# Minibinder variants against a Chlamydiota gamma-butyrobetaine hydroxylase-like N-terminal domain-containing protein

Target sequence: MTALQIKEIRQKDNYHFSIEWTDGKVIDYRLSDLQKMCPCANCVDGSTGERKTNAKFVDEQVRAVKIASVGRYAIRIDFTSGCSMGIYNFEDLRFI

Starting binder, 63 residues: GPGGKIHPPISEKDIKHASEKHMKWDIRQLRKQLRKQPKSKSTRRILRNVKKDYRILLKLKNQ

The two are predicted to dock like this:
């Protein structure tokens, strides 16, 4: 059993961060794009799985208050917009 | 500046060096999220995997 592993997570600027995996792949992410896909309970209905939020209301200049790992499997992002506790697994982040 | 510090993920080989307190906090937060979103396969998978790593940590600390 081998999880996809992370070598480094680096803040590039206020609106972007990057992930480097142990195989050398580097992917850049825009925080507004990730908020549009936030999986937390405030953004996605727990009963139906339907998204409760509208992408057009996401500030294109949103920043992160905190980006923290969840074990070796995911990151949690708390956005300056108040959207928080979204947990993004690395497998999804790698293949989006 | 905002979002300036990102804690590195714990690699599999580094489980013995992991913070027990941090893993317990992660498990607690994942359980809270799963209660709000019981159909989330992603959250359930992450929780299962962190719990497995936590059990490994406890075994290594007892050696």

The site spans several target strands and loops. In the starting complex, the binder's N-terminal strand lies against target I9 and I67. Its second helix runs past target V70, M85, I87 and A41, while its third meets target R72, Y73 and N89.

All structures and binding effects here are computed predictions, not laboratory measurements. Mutations always refer to the binder, and each trial is made on the current lead, the best design up to that point.

## Trial 1: I10L

Binder I10 sits in a loop and only grazes target G71 and R72. I10L is predicted to leave the binder about as potent as the start. Leucine brushes target Q5 and R72, so one marginal hydrophobic contact seems to replace another. The start remains the current lead.

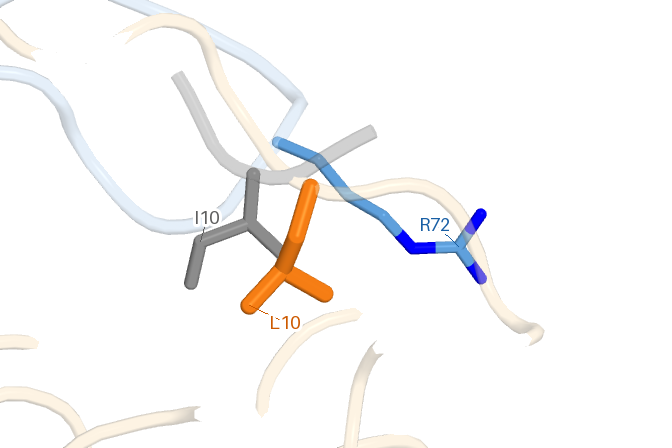
I10L beside target R72, with the old side chain gray, the new one orange and target residues blue. Throughout, dashed lines are the polar contacts of just the one model drawn; the discussion ignores those that don't recur across predictions.

## Trial 2: I6P/S40N

Binder I6 rests on target I9 and I67 from the strand, while loop residue S40 has no stable partner. The modelled effect of the pair is a tighter hold, and this becomes the current lead.

Binder P6 makes no lasting contact, and N40 just reaches target P39. The pose shifts: binder H7 meets target Y73 and the P8 backbone hydrogen-bonds to target R72, while binder P9 and E12 lose contacts. The repositioning may explain the gain, but neither mutation can be credited alone.

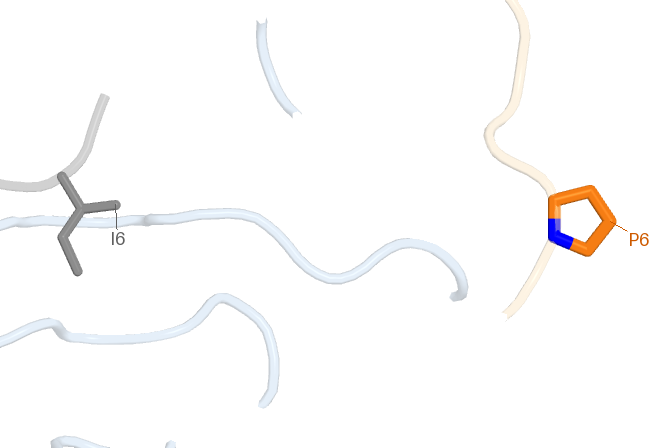
I6P, with the old binder overlaid on the new pose.

## Trial 3: K5M/H7F/D53T

Binder K5 has no stable contact, and H7 leans on target Y73. D53, in the third helix, forms a salt bridge with target R72 and hydrogen-bonds to target Y73. The combination is likely very detrimental to binding and is dropped.

No reliable binding pose emerges. Losing the carboxylate opposite an arginine is a plausible cause, though the other mutations could contribute.

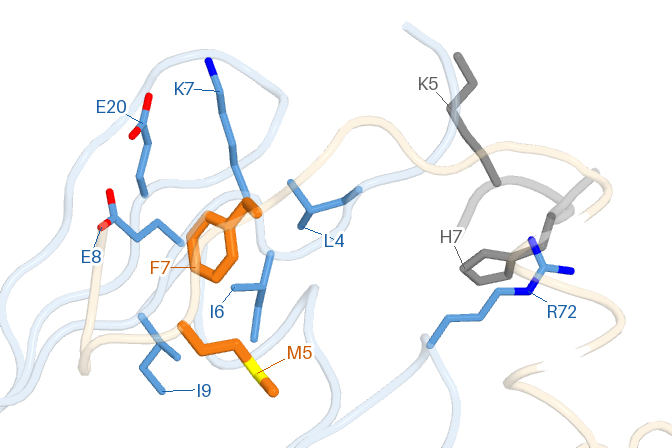
H7F and K5M overlaid on the earlier pose, near target I6, K7, E8, I9 and R72.

## Trial 4: T43Y

Binder T43, in the third helix, has no consistent contact with the target. The computed verdict on T43Y is a gain, and it joins the current lead.

The tyrosine lies against target P39, C40 and I87 and hydrogen-bonds to the backbone of target M85 and I87. Its ring probably fills space that threonine cannot reach, with the hydroxyl anchoring the far end. Nearby, binder Q33 picks up target C40 and A41, although D26 loses its hydrogen bond to target G71.

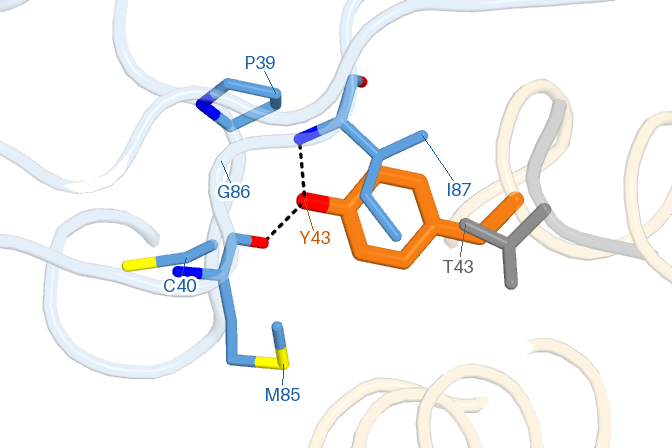
T43Y among target P39, C40, M85, G86 and I87.

## Trial 5: H7F

In the current lead, binder loop residue H7 touches target A3 and Y73. Predicted affinity with H7F shows no real departure, so the mutation is not kept. The pose shifts and phenylalanine settles against target S69 and I75, while binder P8 loses its backbone hydrogen bond to target R72. These changes may roughly cancel.

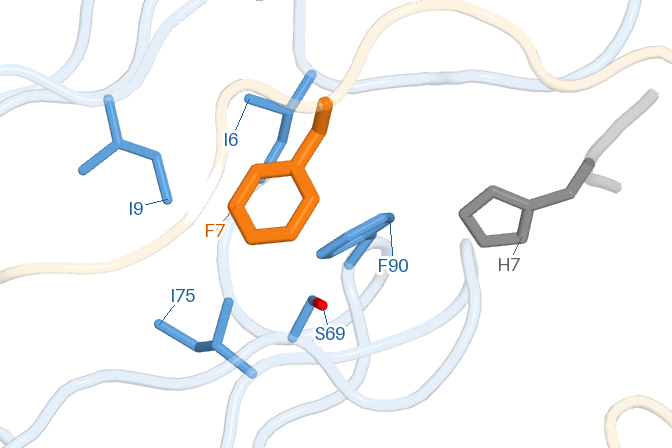
H7F near target I6, S69, I75 and F90, with the old binder overlaid on the new pose.

## Trial 6: P8F/Q37V

Both positions are in loops. Binder P8 bonds through its backbone to target R72, and Q37 hydrogen-bonds to the target P39 backbone while touching target A41. With both mutations, the complex is expected to be about as stable as before, and the current lead stays.

In a shifted pose, binder F8 contacts target I6, S69, I75 and F90, and V37 meets target A41 and G46. The added nonpolar contact seems only to offset the lost hydrogen bonds and neighboring contacts.

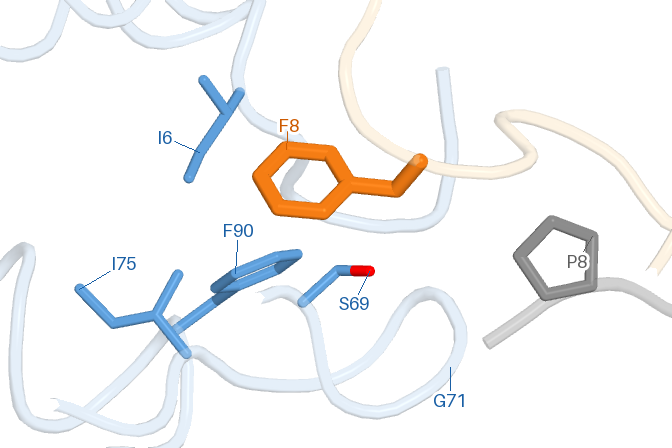
P8F near target I6, S69, I75 and F90, with the old binder overlaid on the new pose.

## Trial 7: L30W/K36H/V50W

These helical binder residues touch target I87, A41 and Y73, respectively. The mutations are predicted to make the binder far less potent and are discarded. The variant cannot be placed with confidence. Tryptophans may be too bulky where leucine and valine already meet the target, but no mutation is tested separately.

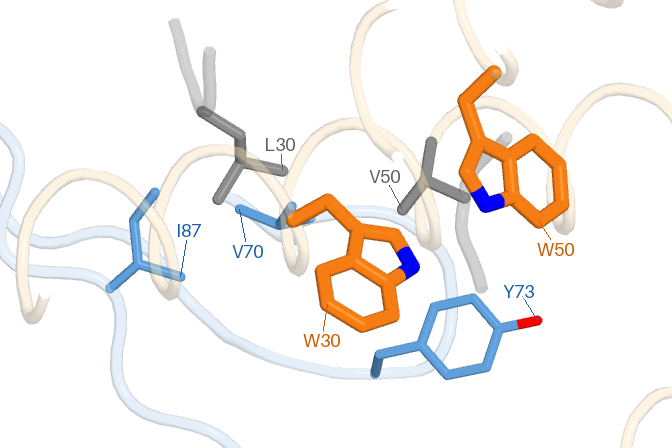
V50W and L30W overlaid on the earlier pose, beside target V70, Y73 and I87.

## Trial 8: I10P/Q37M/P38I

In the binder's loops, I10 now contacts target R72, Q37 engages target P39 and A41, and P38 skims target G46. The modelled hold is much looser, so the current lead stands.

There is no dependable pose to inspect. Methionine lacks glutamine's hydrogen-bonding amide, and adding one proline while removing another could reshape both loops.

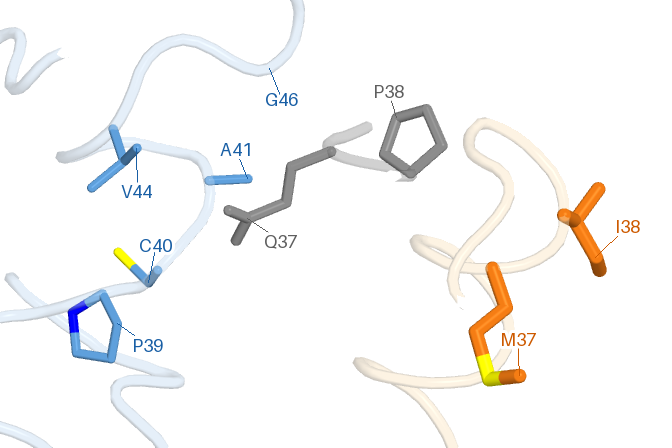
Q37M and P38I overlaid on the earlier pose, near target P39, A41, V44 and G46.

## Trial 9: I46Q

Binder I46, in the third helix, sits against target A74 and N89. I46Q is expected to be highly detrimental to binding and is not kept. This mutation alone leaves the pose uncertain. The spot probably needs a compact hydrophobic side chain, since burying an amide is costly without well-placed hydrogen-bond partners.

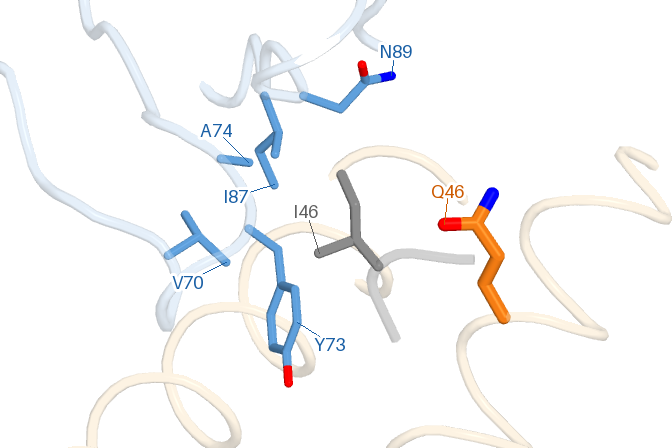
I46Q overlaid on the earlier pose, among target V70, Y73, A74, I87 and N89.

## Trial 10: Y43M/I46N

Binder Y43 spans target P39, C40, M85 and I87, and I46 covers target A74 and N89. The computed verdict is a large loss, and the pair is dropped.

Again no trustworthy pose appears. Methionine removes the ring and hydroxyl, while asparagine makes position 46 polar. Given I46Q, the latter might be enough, so the cost of Y43M is unclear.

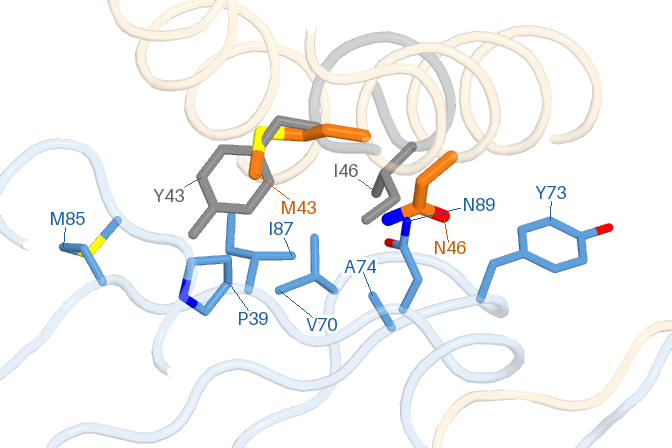
I46N and Y43M with target P39, A74, M85, I87 and N89.

## Trial 11: P6I/I10R/A18M

Binder P6 in the strand and A18 in a loop lack stable contacts, while I10 touches target R72. Predicted affinity improves, and this variant becomes the current lead.

The pose shifts. The restored binder I6 contacts target I9 and I67 and pairs backbone to backbone with that I9, as binder G4 does with target Q11. Binder K5 lies along target E8 and R10. The binder's own R10 reaches target Q5, I6 and K7, and M18 meets target G71.

Strand pairing is a plausible source of the gain, since isoleucine has the backbone NH that proline lacks. Still, proline was part of an improvement in trial 2, so the preference may depend on the accompanying mutations.

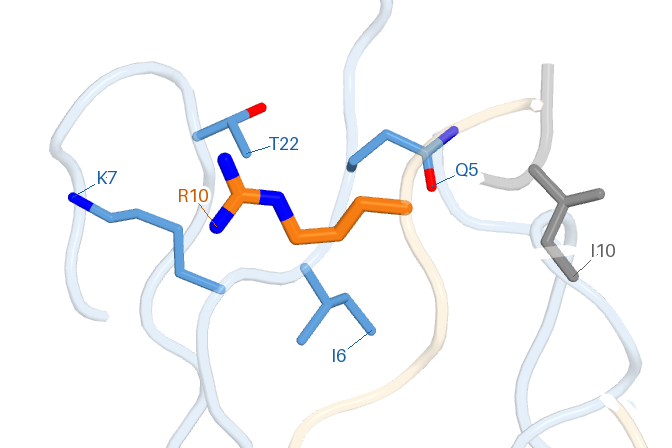
I10R near target Q5, I6, K7 and T22, with the old binder overlaid on the new pose.

## Trial 12: I6V/K36E/D53E

Binder I6 pairs with target I9, K36 touches target A41, and D53 holds target R72 and Y73. With these mutations, the complex is expected to be far less stable, and none is kept.

Both glutamates preserve their predecessors' contacts. Binder V6 touches target I9, I67, A68 and S69 but loses the backbone pairing, and binder G4 and K5 lose contacts too. The loosened strand may explain the loss, though which mutation causes it is unresolved.

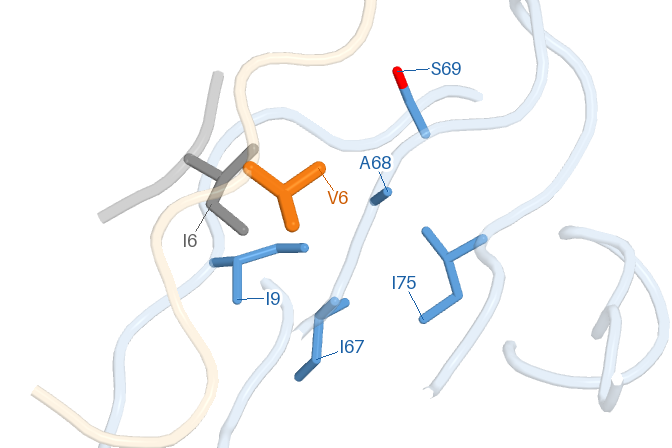
I6V beside target I9, I67, A68 and S69.

## Trial 13: D53Y

Binder D53 offers a charge to target R72 and a hydrogen bond to target Y73. D53Y is predicted to render the binder far less potent, so aspartate stays.

Tyrosine rests against target R72 but makes neither polar interaction, and the distant binder G4 and K5 also lose contacts. A short acidic side chain seems to suit this spot: every variant replacing D53 fares much worse, although only this one isolates the position.

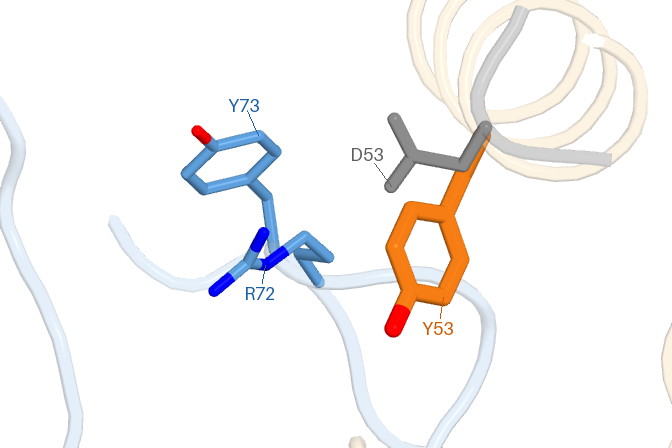
D53Y beside target R72 and Y73.

## Trial 14: P2T/R10Y

Binder P2 touches target D13, and binder R10 lies along target Q5, I6 and K7. The modelled effect of these loop mutations is a much looser hold, and they are discarded.

Threonine moves to target N14 and tyrosine to target R72. Binder K5 loses target R10, and binder H7 loses target E8. New contacts from binder P9 and R45 apparently cannot make up for poorer contact along the target strand.

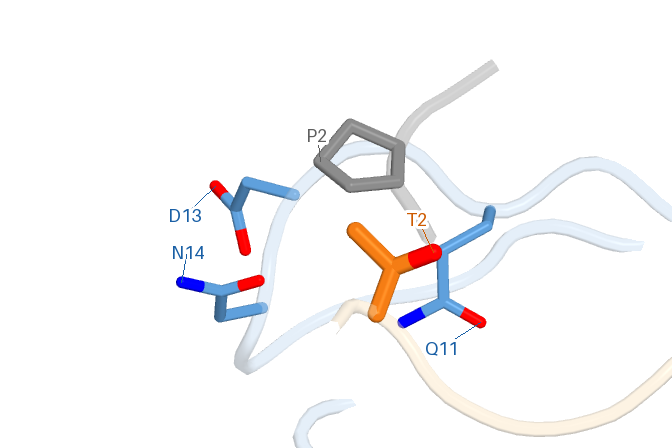
P2T near target Q11, D13 and N14, with the old binder overlaid on the new pose.

## Trial 15: P9Q/K36V/Y43L

Binder P9 contacts target R72, K36 contacts target A41, and Y43 bridges target P39 and C40 to M85 and I87. The set is likely very detrimental to binding, and the current lead is unchanged.

Binder Q9 only grazes target R72, while V36 retains target A41. Leucine at 43 keeps only its contact with target I87 and makes no hydrogen bonds. Given trial 4, losing tyrosine is the main suspect, though it is not isolated here.

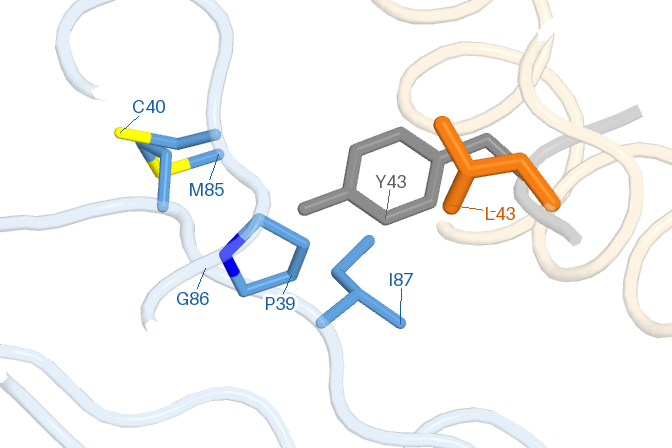
Y43L among target P39, C40, M85, G86 and I87.

## Trial 16: G4Y/I15Y/Q33I

Binder G4 pairs with the target Q11 backbone, and I15, in the first helix, skims target R72. Binder Q33, in the second helix, touches target C40 and M85 and hydrogen-bonds to the target A41 backbone. The computed verdict is a large loss, so the set is dropped.

Binder Y4 contacts target Q11, A64 and I67 and bonds to the target H16 backbone. Binder Y15 meets target R72, and I33 meets target M85 and I87. The original hydrogen bonds at 4 and 33 are gone, which may outweigh the added contact.

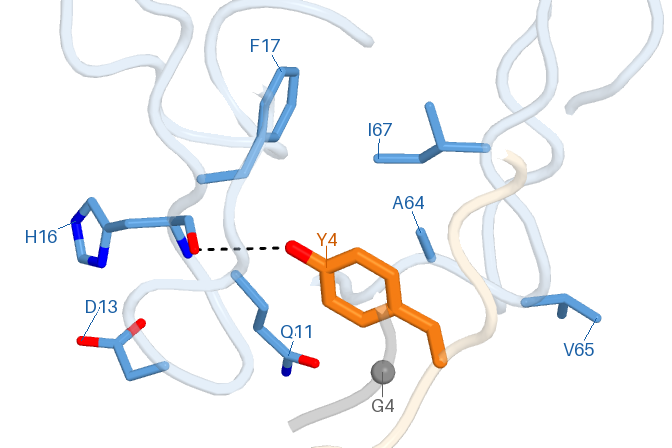
G4Y near target Q11, H16, A64 and I67, with the old binder overlaid on the new pose.

## Trial 17: Q37Y

Binder Q37 hydrogen-bonds to the target P39 backbone and touches target A41. Predicted affinity with Q37Y is about level with the current lead, which is retained. The ring covers target A41, V44 and G46, plausibly making up for the lost hydrogen bond with broader contact.

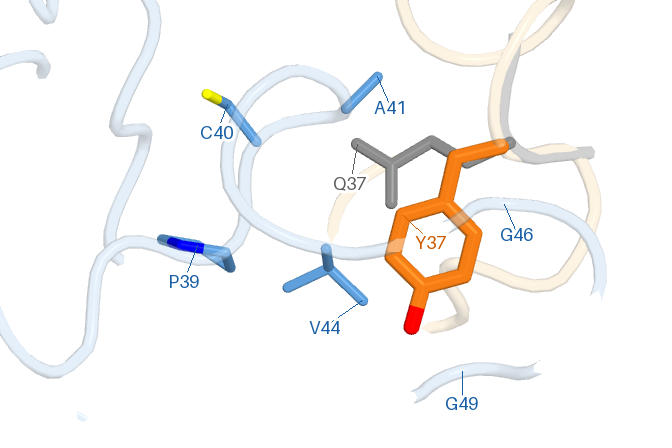
Q37Y beside target P39, A41, V44 and G46.

## Trial 18: P9S/Q29D/Q33L

Binder P9 rests on target R72. Binder Q29 and Q33 both touch target M85, and Q33 also engages target C40 and the A41 backbone. With these mutations, the complex is expected to be much less stable, and they are not kept.

Binder S9 just reaches target Q5 and I6, D29 grazes target R76, and L33 contacts target M85 and I87 without a hydrogen bond. The pose shifts, and binder G4 and K5 lose strand contacts. Both hydrophobic replacements of Q33 accompany large losses, hinting that its amide matters, but neither is tested alone.

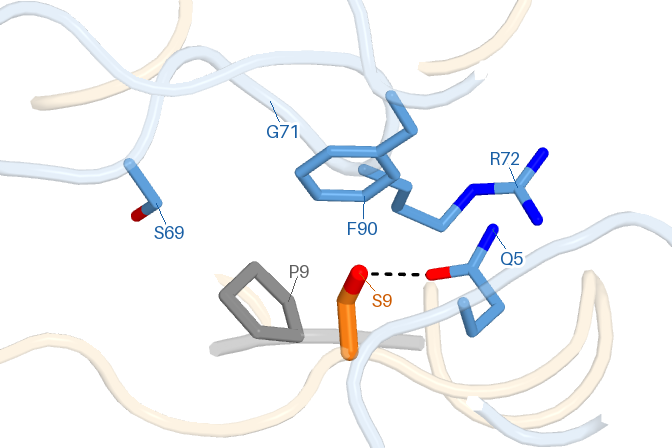
P9S with target Q5, S69, G71, R72 and F90.

## The resulting design

The best design overall comes from trial 11 and is predicted to bind far better than the start. It carries I10R/A18M/S40N/T43Y, with position 6 back to isoleucine, and its interface is modelled with confidence.

Final sequence: GPGGKIHPPRSEKDIKHMSEKHMKWDIRQLRKQLRKQPKNKSYRRILRNVKKDYRILLKLKNQ

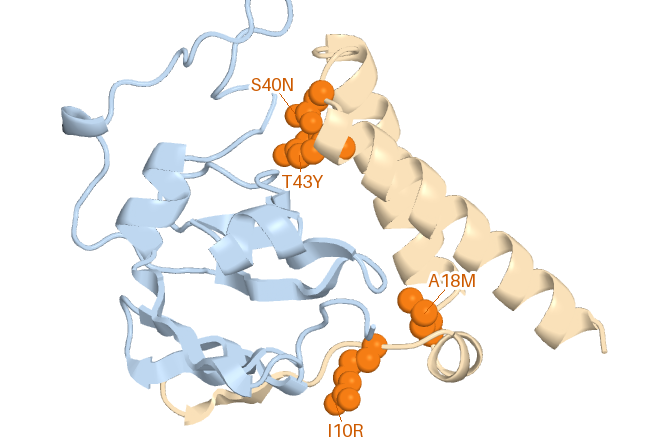
The final complex, with the target pale blue, the binder pale orange and side chains that differ from the start as orange spheres.

## What this target wants from a binder

The clearest evidence comes from single mutations in the binder's third helix. The predictions favor tyrosine at 43, combining ring contact near target P39, C40 and I87 with hydrogen bonds to the target backbone. They also favor a compact hydrophobe at 46 against target A74 and N89, and aspartate at 53 facing target R72 and Y73.

Less directly, they favor an N-terminal strand in which binder G4 and I6 pair with target Q11 and I9, along with arginine at binder position 10 and glutamine at 33. Binder positions 7, 8 and 37 tolerate some hydrophobic replacements, without a predicted gain.

The predictions argue against polar residues at 46, replacing D53 and giving up Y43. More tentatively, they disfavor tryptophans at 30 and 50, and combinations that add side-chain contact at the expense of the strand pairing.